# A nanobody interface on holo-[acyl-carrier-protein] synthase

A phenylalanine projecting from a helix lay at the heart of this site on holo-[acyl-carrier-protein] synthase from Eubacteriales. Other nonpolar side chains surrounded it, bordered by a run of arginines and a short strand carrying acidic residues. The binder was a nanobody (VHH), numbered here sequentially along its chain rather than by an antibody scheme.

Target sequence: MIVGVGTDIVEINRMERICSRQHSLERIFHVQERMLAANDYSKAAGNFAVKEAVVKVFGTGFRQCEPNEIEVGRDSFGKPYVVLHGNAKKQAEQLGIDRIYVSISNTKSVAIGFAVGERKDEIYNDQCRNAED

Starting nanobody: QVQLVESGGGLVQAGGSLRLSCAASRSTSIFSEMGWYRQAPGKQRELVADIFSWGLADYADSVKGRFTIARDNAKNTAYLQMNSLKPEDTAVYYCNARPGYFGPNGLWGQGTQVTVSS

Structure prediction before any mutation:
Amino acid sequence: MIVGVGTDIVEINRMERICSRQHSLERIFHVQERMLAANDYSKAAGNFAVKEAVVKVFGTGFRQCEPNEIEVGRDSFGKPYVVLHGNAKKQAEQLGIDRIYVSISNTKSVAIGFAVGERKDEIYNDQCRNAED
Amino acid sequence: QVQLVESGGGLVQAGGSLRLSCAASRSTSIFSEMGWYRQAPGKQRELVADIFSWGLADYADSVKGRFTIARDNAKNTAYLQMNSLKPEDTAVYYCNARPGYFGPNGLWGQGTQVTVSS
Repeated sequence: MIVGVGTDIVEINRMERICSRQHSLERIFHVQERMLAANDYSKAAGNFAVKEAVVKVFGTGFRQCEPNEIEVGRDSFGKPYVVLHGNAKKQAEQLGIDRIYVSISNTKSVAIGFAVGERKDEIYNDQCRNAED
Repeated sequence: QVQLVESGGGLVQAGGSLRLSCAASRSTSIFSEMGWYRQAPGKQRELVADIFSWGLADYADSVKGRFTIARDNAKNTAYLQMNSLKPEDTAVYYCNARPGYFGPNGLWGQGTQVTVSS
């Protein structure tokens, strides 16, 4: 069952200031994202747009979690996925969200993130993806 | 229509302090990002400070250590405490607020004059 959807638009040129400052980079991006974000502002913008889309699925914005708790990765084909940490993971568990599907699209000037939250039956064999806290 | 209302500007001697505030003209959703920009005569508008709804703040290098941005999410209001003011801080200060983070849809206030005399 789909429990929510979220989308957002991020202006790529605004990421330069954040990604060039170590404190801001660390507050916004998970450690696994930081090398990419520091070196590719288009992908940094895409990753942040996904984080914002995910908290729109939660319905709380970043009031109950911080952006670096929503890790955005890419598989070997470049397909984006999320790994939830800390309070973001707790929020998904409280909402009964078992999976989050994401997509990114870019122009030269903006990135668009999209997220869908899914709830599965209580007897579902797979757990939400976990990261060590 | 929601508008941003700035207050707290004025004339102050060098070394003095002012506190700017910025609030929505009517009740609205909490802004994801709020900030202050300034524009001196003949110069381009520049970021002074901004703050996200989760509390991360960022400052222009020229004001770091002298200015402090804060927000009250319950009142959907931002404050800029400006200490140790210099004549170079003389400008019109504009509040900016965005419903999304880093998005294109920002609101601007009308501006408040800050003048720092020698």

All structures and outcomes below were predictions, with no measured affinities behind them. Each variant was made from, and compared with, the template, meaning the best design up to that point.

In the starting model, the nanobody's CDR2 and CDR3 loops both reached target Phe48, through Trp54, Tyr101 and Phe102. Nearby, binder Glu33, Asp50 and Asp58 faced the positive charges of target Arg14, Arg17 and Arg21.

## The CDR2 face and the CDR3 aromatics

The first variant combined Trp54 to Leu and Asp58 to Trp in CDR2 with Tyr101 to Lys in CDR3. Predicted affinity fell sharply, and the starting design remained the template. Binder Trp54 had covered target Ile28, Phe48, Phe62, Glu66 and Pro67, while Tyr101 had rested against target Phe48, Glu52 and Phe62. Binder Asp58 had formed salt bridges with target Arg17 and Arg21.

The variant could not be placed reliably on the target, so its own contacts were unknown. Removing aromatic surface and making the binder more positive near a cluster of arginines were both plausible costs, but no single substitution could be blamed.

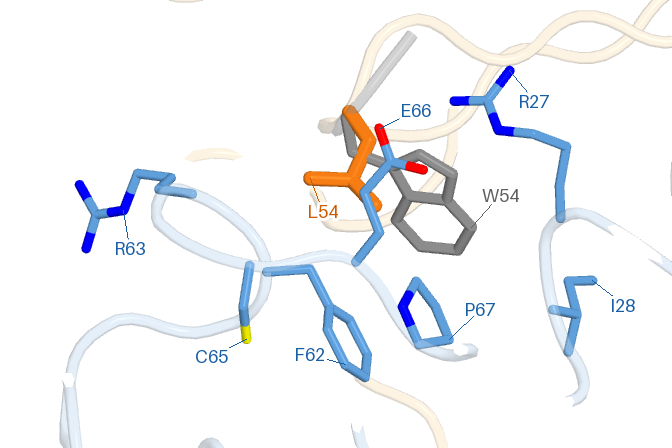
Trp54 to Leu, laid onto the template's pose, with the old side chain in gray, the new one in orange and target residues including Ile28, Phe62, Glu66 and Pro67 in blue. These views use one predicted model apiece and draw its polar contacts as dashes; the text follows the consensus of the predictions, so the two can differ.

Asp58 to Glu, alone in CDR2, left predicted affinity about the same and was not kept. The aspartate had paired with target Arg17 and Arg21 and lain against the latter. The glutamate retained the salt bridge to Arg21, gave up Arg17 and made a hydrogen bond to target Ser24. Elsewhere, binder Phe102 gained contact with target Ile28. Lengthening the side chain while preserving its charge appeared to trade one set of polar partners for another of similar value.

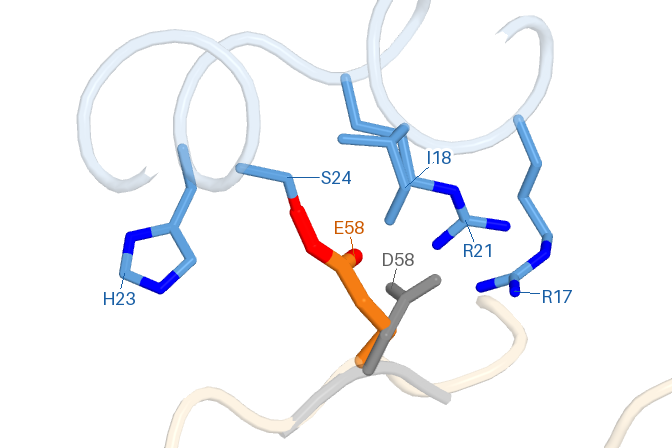
Asp58 to Glu, shown with target Arg17, Arg21 and Ser24.

With Phe102 to Trp in CDR3, the design scored far below the template and was set aside. The phenylalanine had nestled among target Val10, Arg14, Met15, Ile18 and Phe48, and its backbone had been hydrogen bonded to that of target Glu11. No dependable binding geometry emerged for the tryptophan. Its larger, fused ring may have been too bulky for this pocket, and a shift to make room could also have strained the backbone pairing.

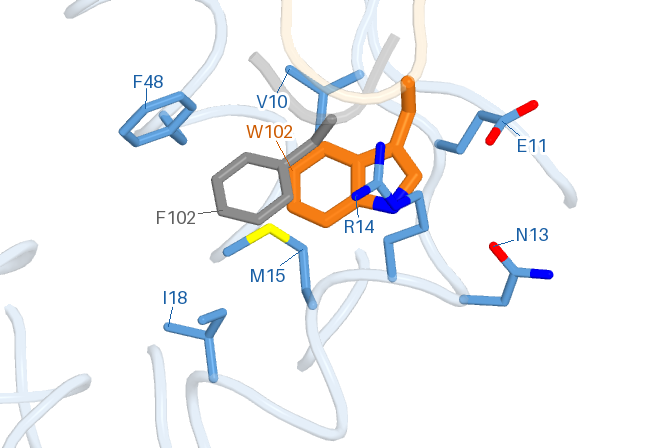
Phe102 to Trp, overlaid on the template's pose among target Val10, Arg14, Met15, Ile18 and Phe48.

Asp50 to His and Leu56 to Asp in CDR2, together with Gly103 to Arg in CDR3, were expected to reduce affinity, so the template stood. Binder Asp50 had formed a salt bridge with target Arg17, and Leu56 had leaned on target Ser24, Arg27 and Ile28. Binder Gly103 had only grazed target Ile9, Glu11 and Arg14.

The modelled complex was too uncertain to show new contacts. The variant removed a charge pair, put a carboxylate where a nonpolar side chain had met an isoleucine, and added a large cation near target Arg14. Any of these might have contributed.

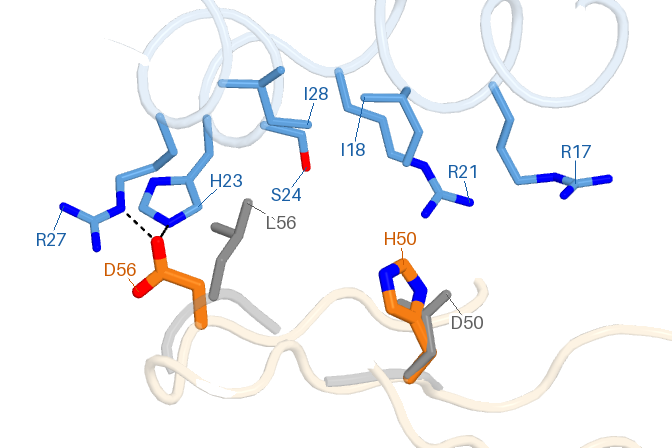
Leu56 to Asp and Asp50 to His, with target Arg17, Ser24, Arg27 and Ile28.

Phe102 to Asp, in CDR3, brought a steep fall in predicted affinity and was discarded. The ring that had filled the space between target Val10, Met15, Ile18 and Phe48 was gone, and the variant had no trustworthy placement. Aspartate is short and costly to remove from water, so it probably suited this mostly nonpolar pocket poorly, even with target Arg14 close by. Together with the tryptophan result, this suggested that the pocket was selective for both size and hydrophobic character.

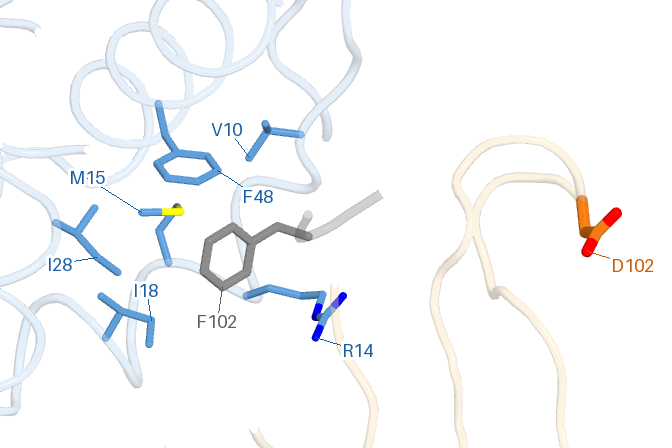
Phe102 to Asp, superimposed on the template's pose with target Val10, Arg14, Met15, Ile18, Ile28 and Phe48.

Another variant carried Phe52 to Tyr, Trp54 to Tyr and Asp58 to Trp, all in CDR2. It scored below the template and was not carried forward. Binder Phe52 had touched target Ile18, Trp54 had spanned the patch around target Phe62, and Asp58 had engaged target Arg17 and Arg21. Where the replacements sat could not be established. New hydroxyl groups near nonpolar surface, or the exchange of an acid for a bulky ring, could have been unfavorable, but their effects were not separable.

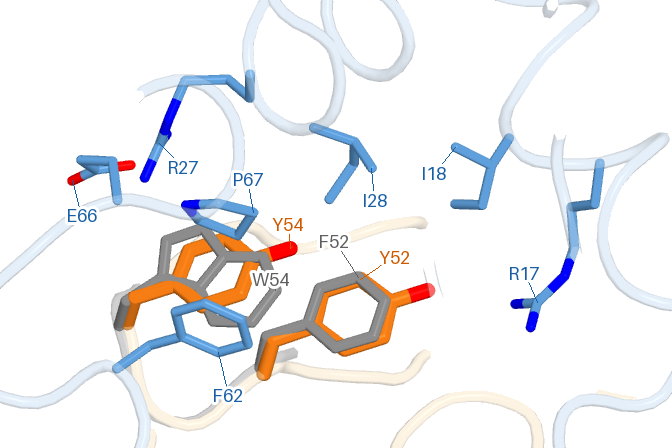
Trp54 to Tyr and Phe52 to Tyr, with target Ile18, Ile28, Phe62 and Pro67.

## CDR3 beside target Phe48, Glu52 and Asp8

Tyr101 to Thr, in CDR3, was expected to enhance affinity, and this variant became the template. The tyrosine had contacted target Phe48, Glu52 and Phe62, whereas the threonine touched only Phe48. The contacts alone therefore did not explain the gain. One possibility was that a compact side chain relieved crowding or left the charge of target Glu52 better exposed to water.

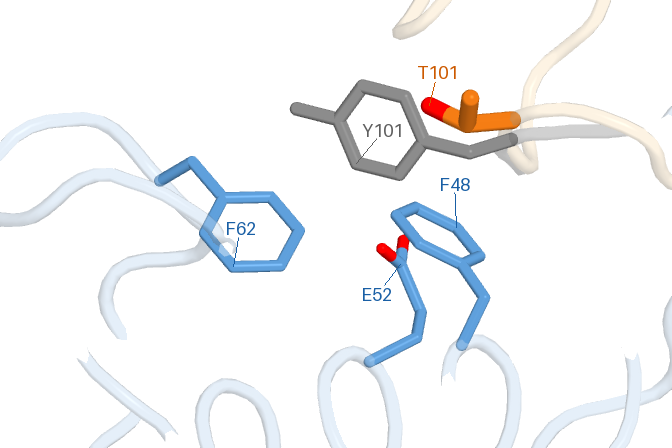
Tyr101 to Thr, beside target Phe48, Glu52 and Phe62.

At the neighboring CDR3 position, Gly100 to Ser scored above the template and was carried forward along with Thr101. The glycine had made no lasting contact with the target, while the serine formed a hydrogen bond to Asp8 on the target's strand. Binder Arg98 also stopped pressing against target Arg14. A small hydrogen bond donor is a good partner for a carboxylate, and less contact between two positive side chains may have helped as well.

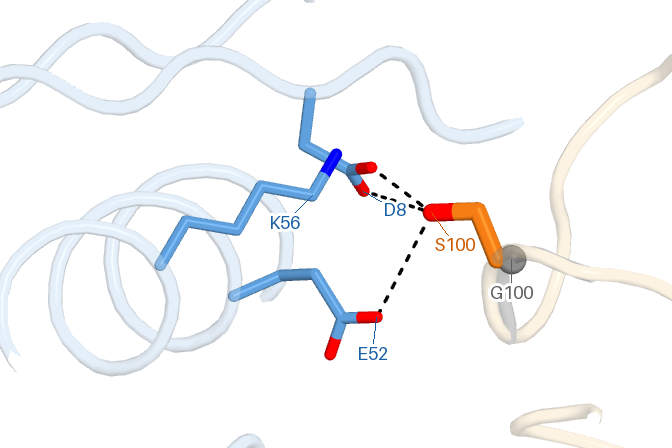
Gly100 to Ser, with target Asp8, Glu52 and Lys56.

## The arginine-rich edge and the aromatic patch

When Asp50 to Gly was introduced in CDR2, predicted affinity fell, and the aspartate was retained. In this template binder Asp50 paired with target Arg14, rather than with Arg17 as at the start. Glycine made no consistent contact in its place. Loss of the salt bridge was the simplest explanation, although added backbone flexibility could also have played a part.

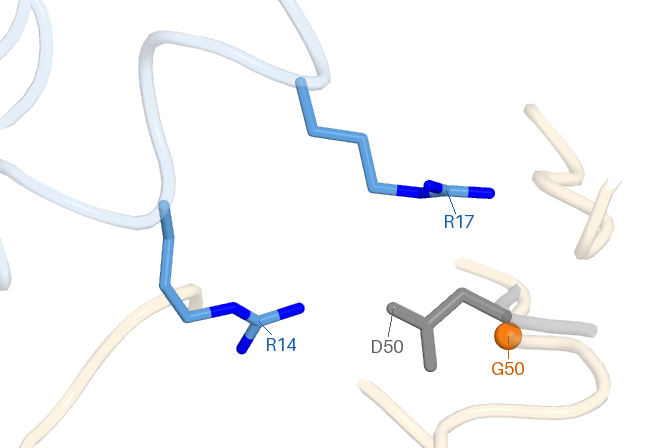
Asp50 to Gly, near target Arg14 and Arg17.

Trp54 to Phe in CDR2 was then combined with Thr101 to Pro and Gly103 to Ser in CDR3. The variant scored far below the template and was dropped. Binder Phe54 kept the tryptophan's contacts with target Ile28, Phe62 and Pro67, lost those with Phe48 and Glu66, and added a backbone hydrogen bond to target Arg27. Binder Pro101 met target Phe48, as threonine had, and also Glu52. Binder Ser103 brushed target Ile9, where glycine had lightly touched both Ile9 and Glu11. These modest shifts did not account for so large a loss.

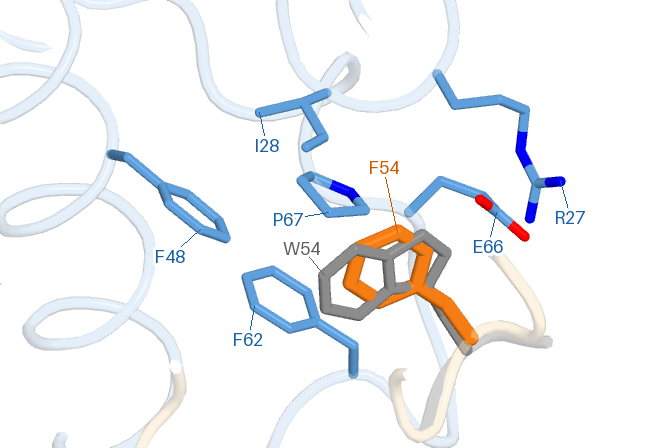
Trp54 to Phe, with target Arg27, Ile28, Phe48, Phe62, Glu66 and Pro67.

On its own, Thr101 to Pro scored about level with the template, which kept its threonine. Both binder residues rested against target Phe48, consistent with a compact side chain being sufficient at this CDR3 position. Proline alone thus did not reproduce the preceding loss, which left the other substitutions, or their combination with it, as possible causes.

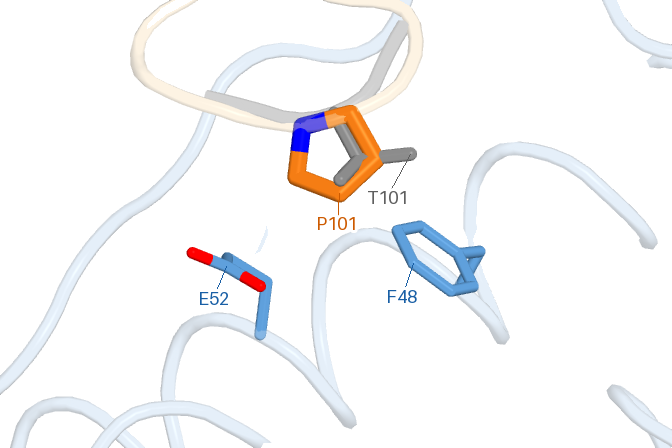
Thr101 to Pro, beside target Phe48 and Glu52.

The next variant joined Glu33 to Lys in CDR1, Tyr59 to Leu in CDR2 and Ser100 to Gly in CDR3. It was expected to reduce affinity greatly, and the template was unchanged. Binder Glu33 had formed a salt bridge with target Arg14, Tyr59 a backbone hydrogen bond to target Arg21, and Ser100 a hydrogen bond to target Asp8.

No reliable complex was obtained for comparison. Lysine would have brought a positive charge toward an arginine, and glycine undid an earlier favorable substitution. Both were likely liabilities, though the share of each substitution was unknown.

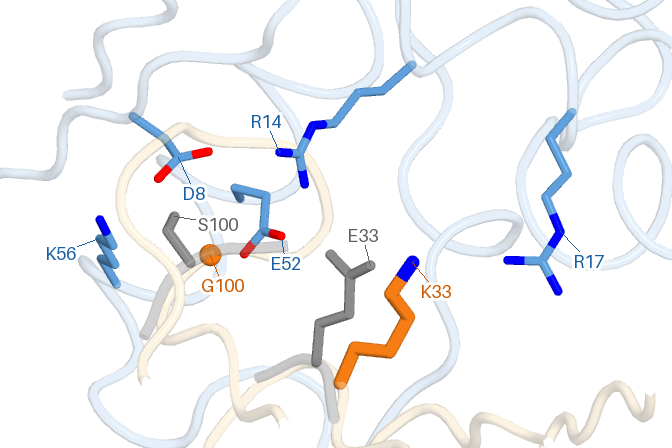
Ser100 to Gly and Glu33 to Lys, with target Asp8, Arg14, Arg17 and Glu52.

## CDR2 along target Arg27 and Ile28

Leu56 to Tyr, in CDR2, made little difference to predicted affinity, and leucine stayed. The leucine had lain against target Ser24, Arg27 and Ile28. The tyrosine kept the first two of these and reached target His23 instead of Ile28, while binder Phe52 lost touch with target Ile18. This position seemed able to accept either large, uncharged side chain, with gains and losses roughly cancelling.

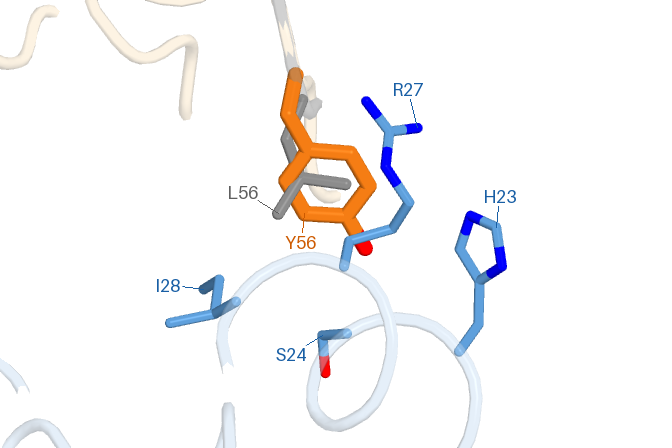
Leu56 to Tyr, with target His23, Ser24, Arg27 and Ile28.

Trp54 to Phe, Ala57 to Ile and Tyr59 to Leu were made together in CDR2. Predicted affinity rose, and all three entered the template. Binder Phe54 again sat against target Ile28, Phe62 and Pro67 with a backbone hydrogen bond to target Arg27, giving up the tryptophan's reach to Phe48 and Glu66. Binder Ile57, like the alanine before it, had no persistent target contact. At binder position 59, the backbone hydrogen bond moved from target Arg21 to Arg17, and binder Phe52 no longer met target Ile18.

The loop may have settled into a better fit, but no one substitution could take the credit. Phe54 and Leu59 had each appeared in a variant that scored far below its template, so those losses had not shown that either residue was unacceptable. By elimination, suspicion in the earlier Phe54 variant shifted toward Gly103 to Ser or an interaction among its substitutions.

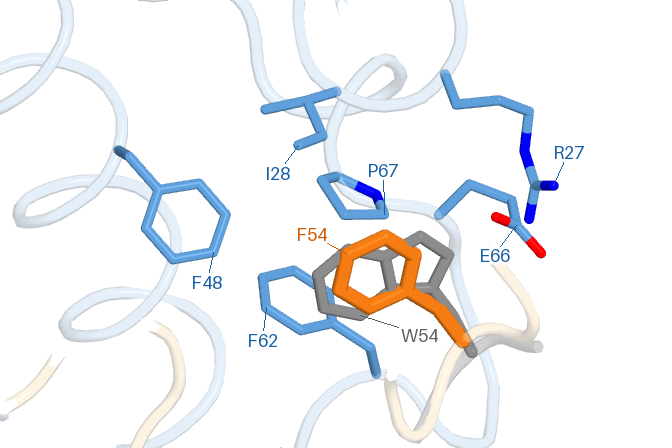
Trp54 to Phe, shown among target Arg27, Ile28, Phe48, Phe62, Glu66 and Pro67.

## CDR3 near target Glu52 and Glu11

Thr101 to Pro was tried in CDR3 of this updated template. Predicted affinity held roughly steady, and threonine was kept. Here binder Thr101 had both touched target Phe48 and made a backbone hydrogen bond to target Glu52. Proline, which has no backbone NH to donate, preserved only the Phe48 contact, and binder Phe102 lost its contact with target Val10. Either these interactions contributed little or the stiffer loop compensated for them.

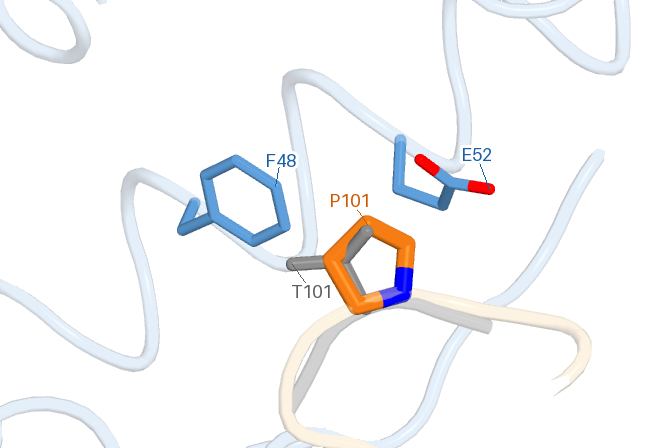
Thr101 to Pro, shown with target Phe48 and Glu52.

Arg98 to Asn, also in CDR3, scored on a par with the template and was not adopted. The arginine had formed a salt bridge with target Glu11 while lying close to the like charge of target Arg14. Asparagine engaged neither in a sustained way. Removing an attraction and a repulsion together probably left the balance much as it had been.

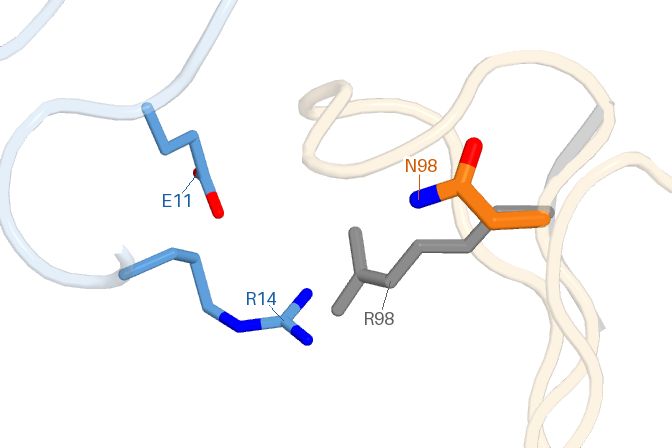
Arg98 to Asn, near target Glu11 and Arg14.

## The interface as a whole

The best design overall carried Trp54 to Phe, Ala57 to Ile, Tyr59 to Leu, Gly100 to Ser and Tyr101 to Thr. It scored far above the starting nanobody, and its interface was modelled with confidence.

Final nanobody: QVQLVESGGGLVQAGGSLRLSCAASRSTSIFSEMGWYRQAPGKQRELVADIFSFGLIDLADSVKGRFTIARDNAKNTAYLQMNSLKPEDTAVYYCNARPSTFGPNGLWGQGTQVTVSS

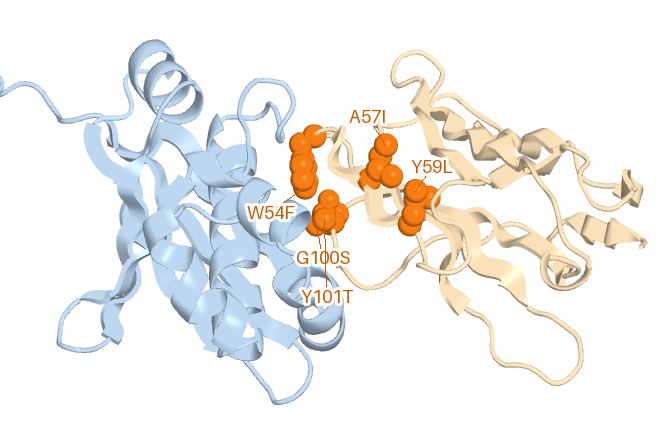
The whole final complex, with the target in pale blue, the binder in pale orange and the side chains that differ from the start as orange spheres.

The predictions favored a phenylalanine at binder position 102, seated among target Val10, Arg14, Met15, Ile18, Ile28 and Phe48, with its backbone paired to target Glu11. Beside it they favored compact binder residues: threonine or proline at 101 against target Phe48, and serine at 100 to hydrogen bond with target Asp8. In CDR2, an aromatic ring at 54 covered target Ile28, Phe62 and Pro67, with phenylalanine favored as part of a set with Ile57 and Leu59.

Facing the target's arginines, the favored design was acidic. Binder Glu33 and Asp50 paired with target Arg14, Asp58 with target Arg17, and framework Asp61 with target Arg21. Of these, only Asp50 had its charge removed in isolation, and predicted affinity fell. There was latitude for Asp or Glu at binder position 58, Leu or Tyr at 56, and Arg or Asn at 98.

The predictions argued most clearly against a larger ring or an acid at binder position 102, glycine at 50 and a return to tyrosine at 101. On the weaker evidence of combined substitutions, they also discouraged a positive charge at 33, tryptophan at 58 and replacement of Gly103.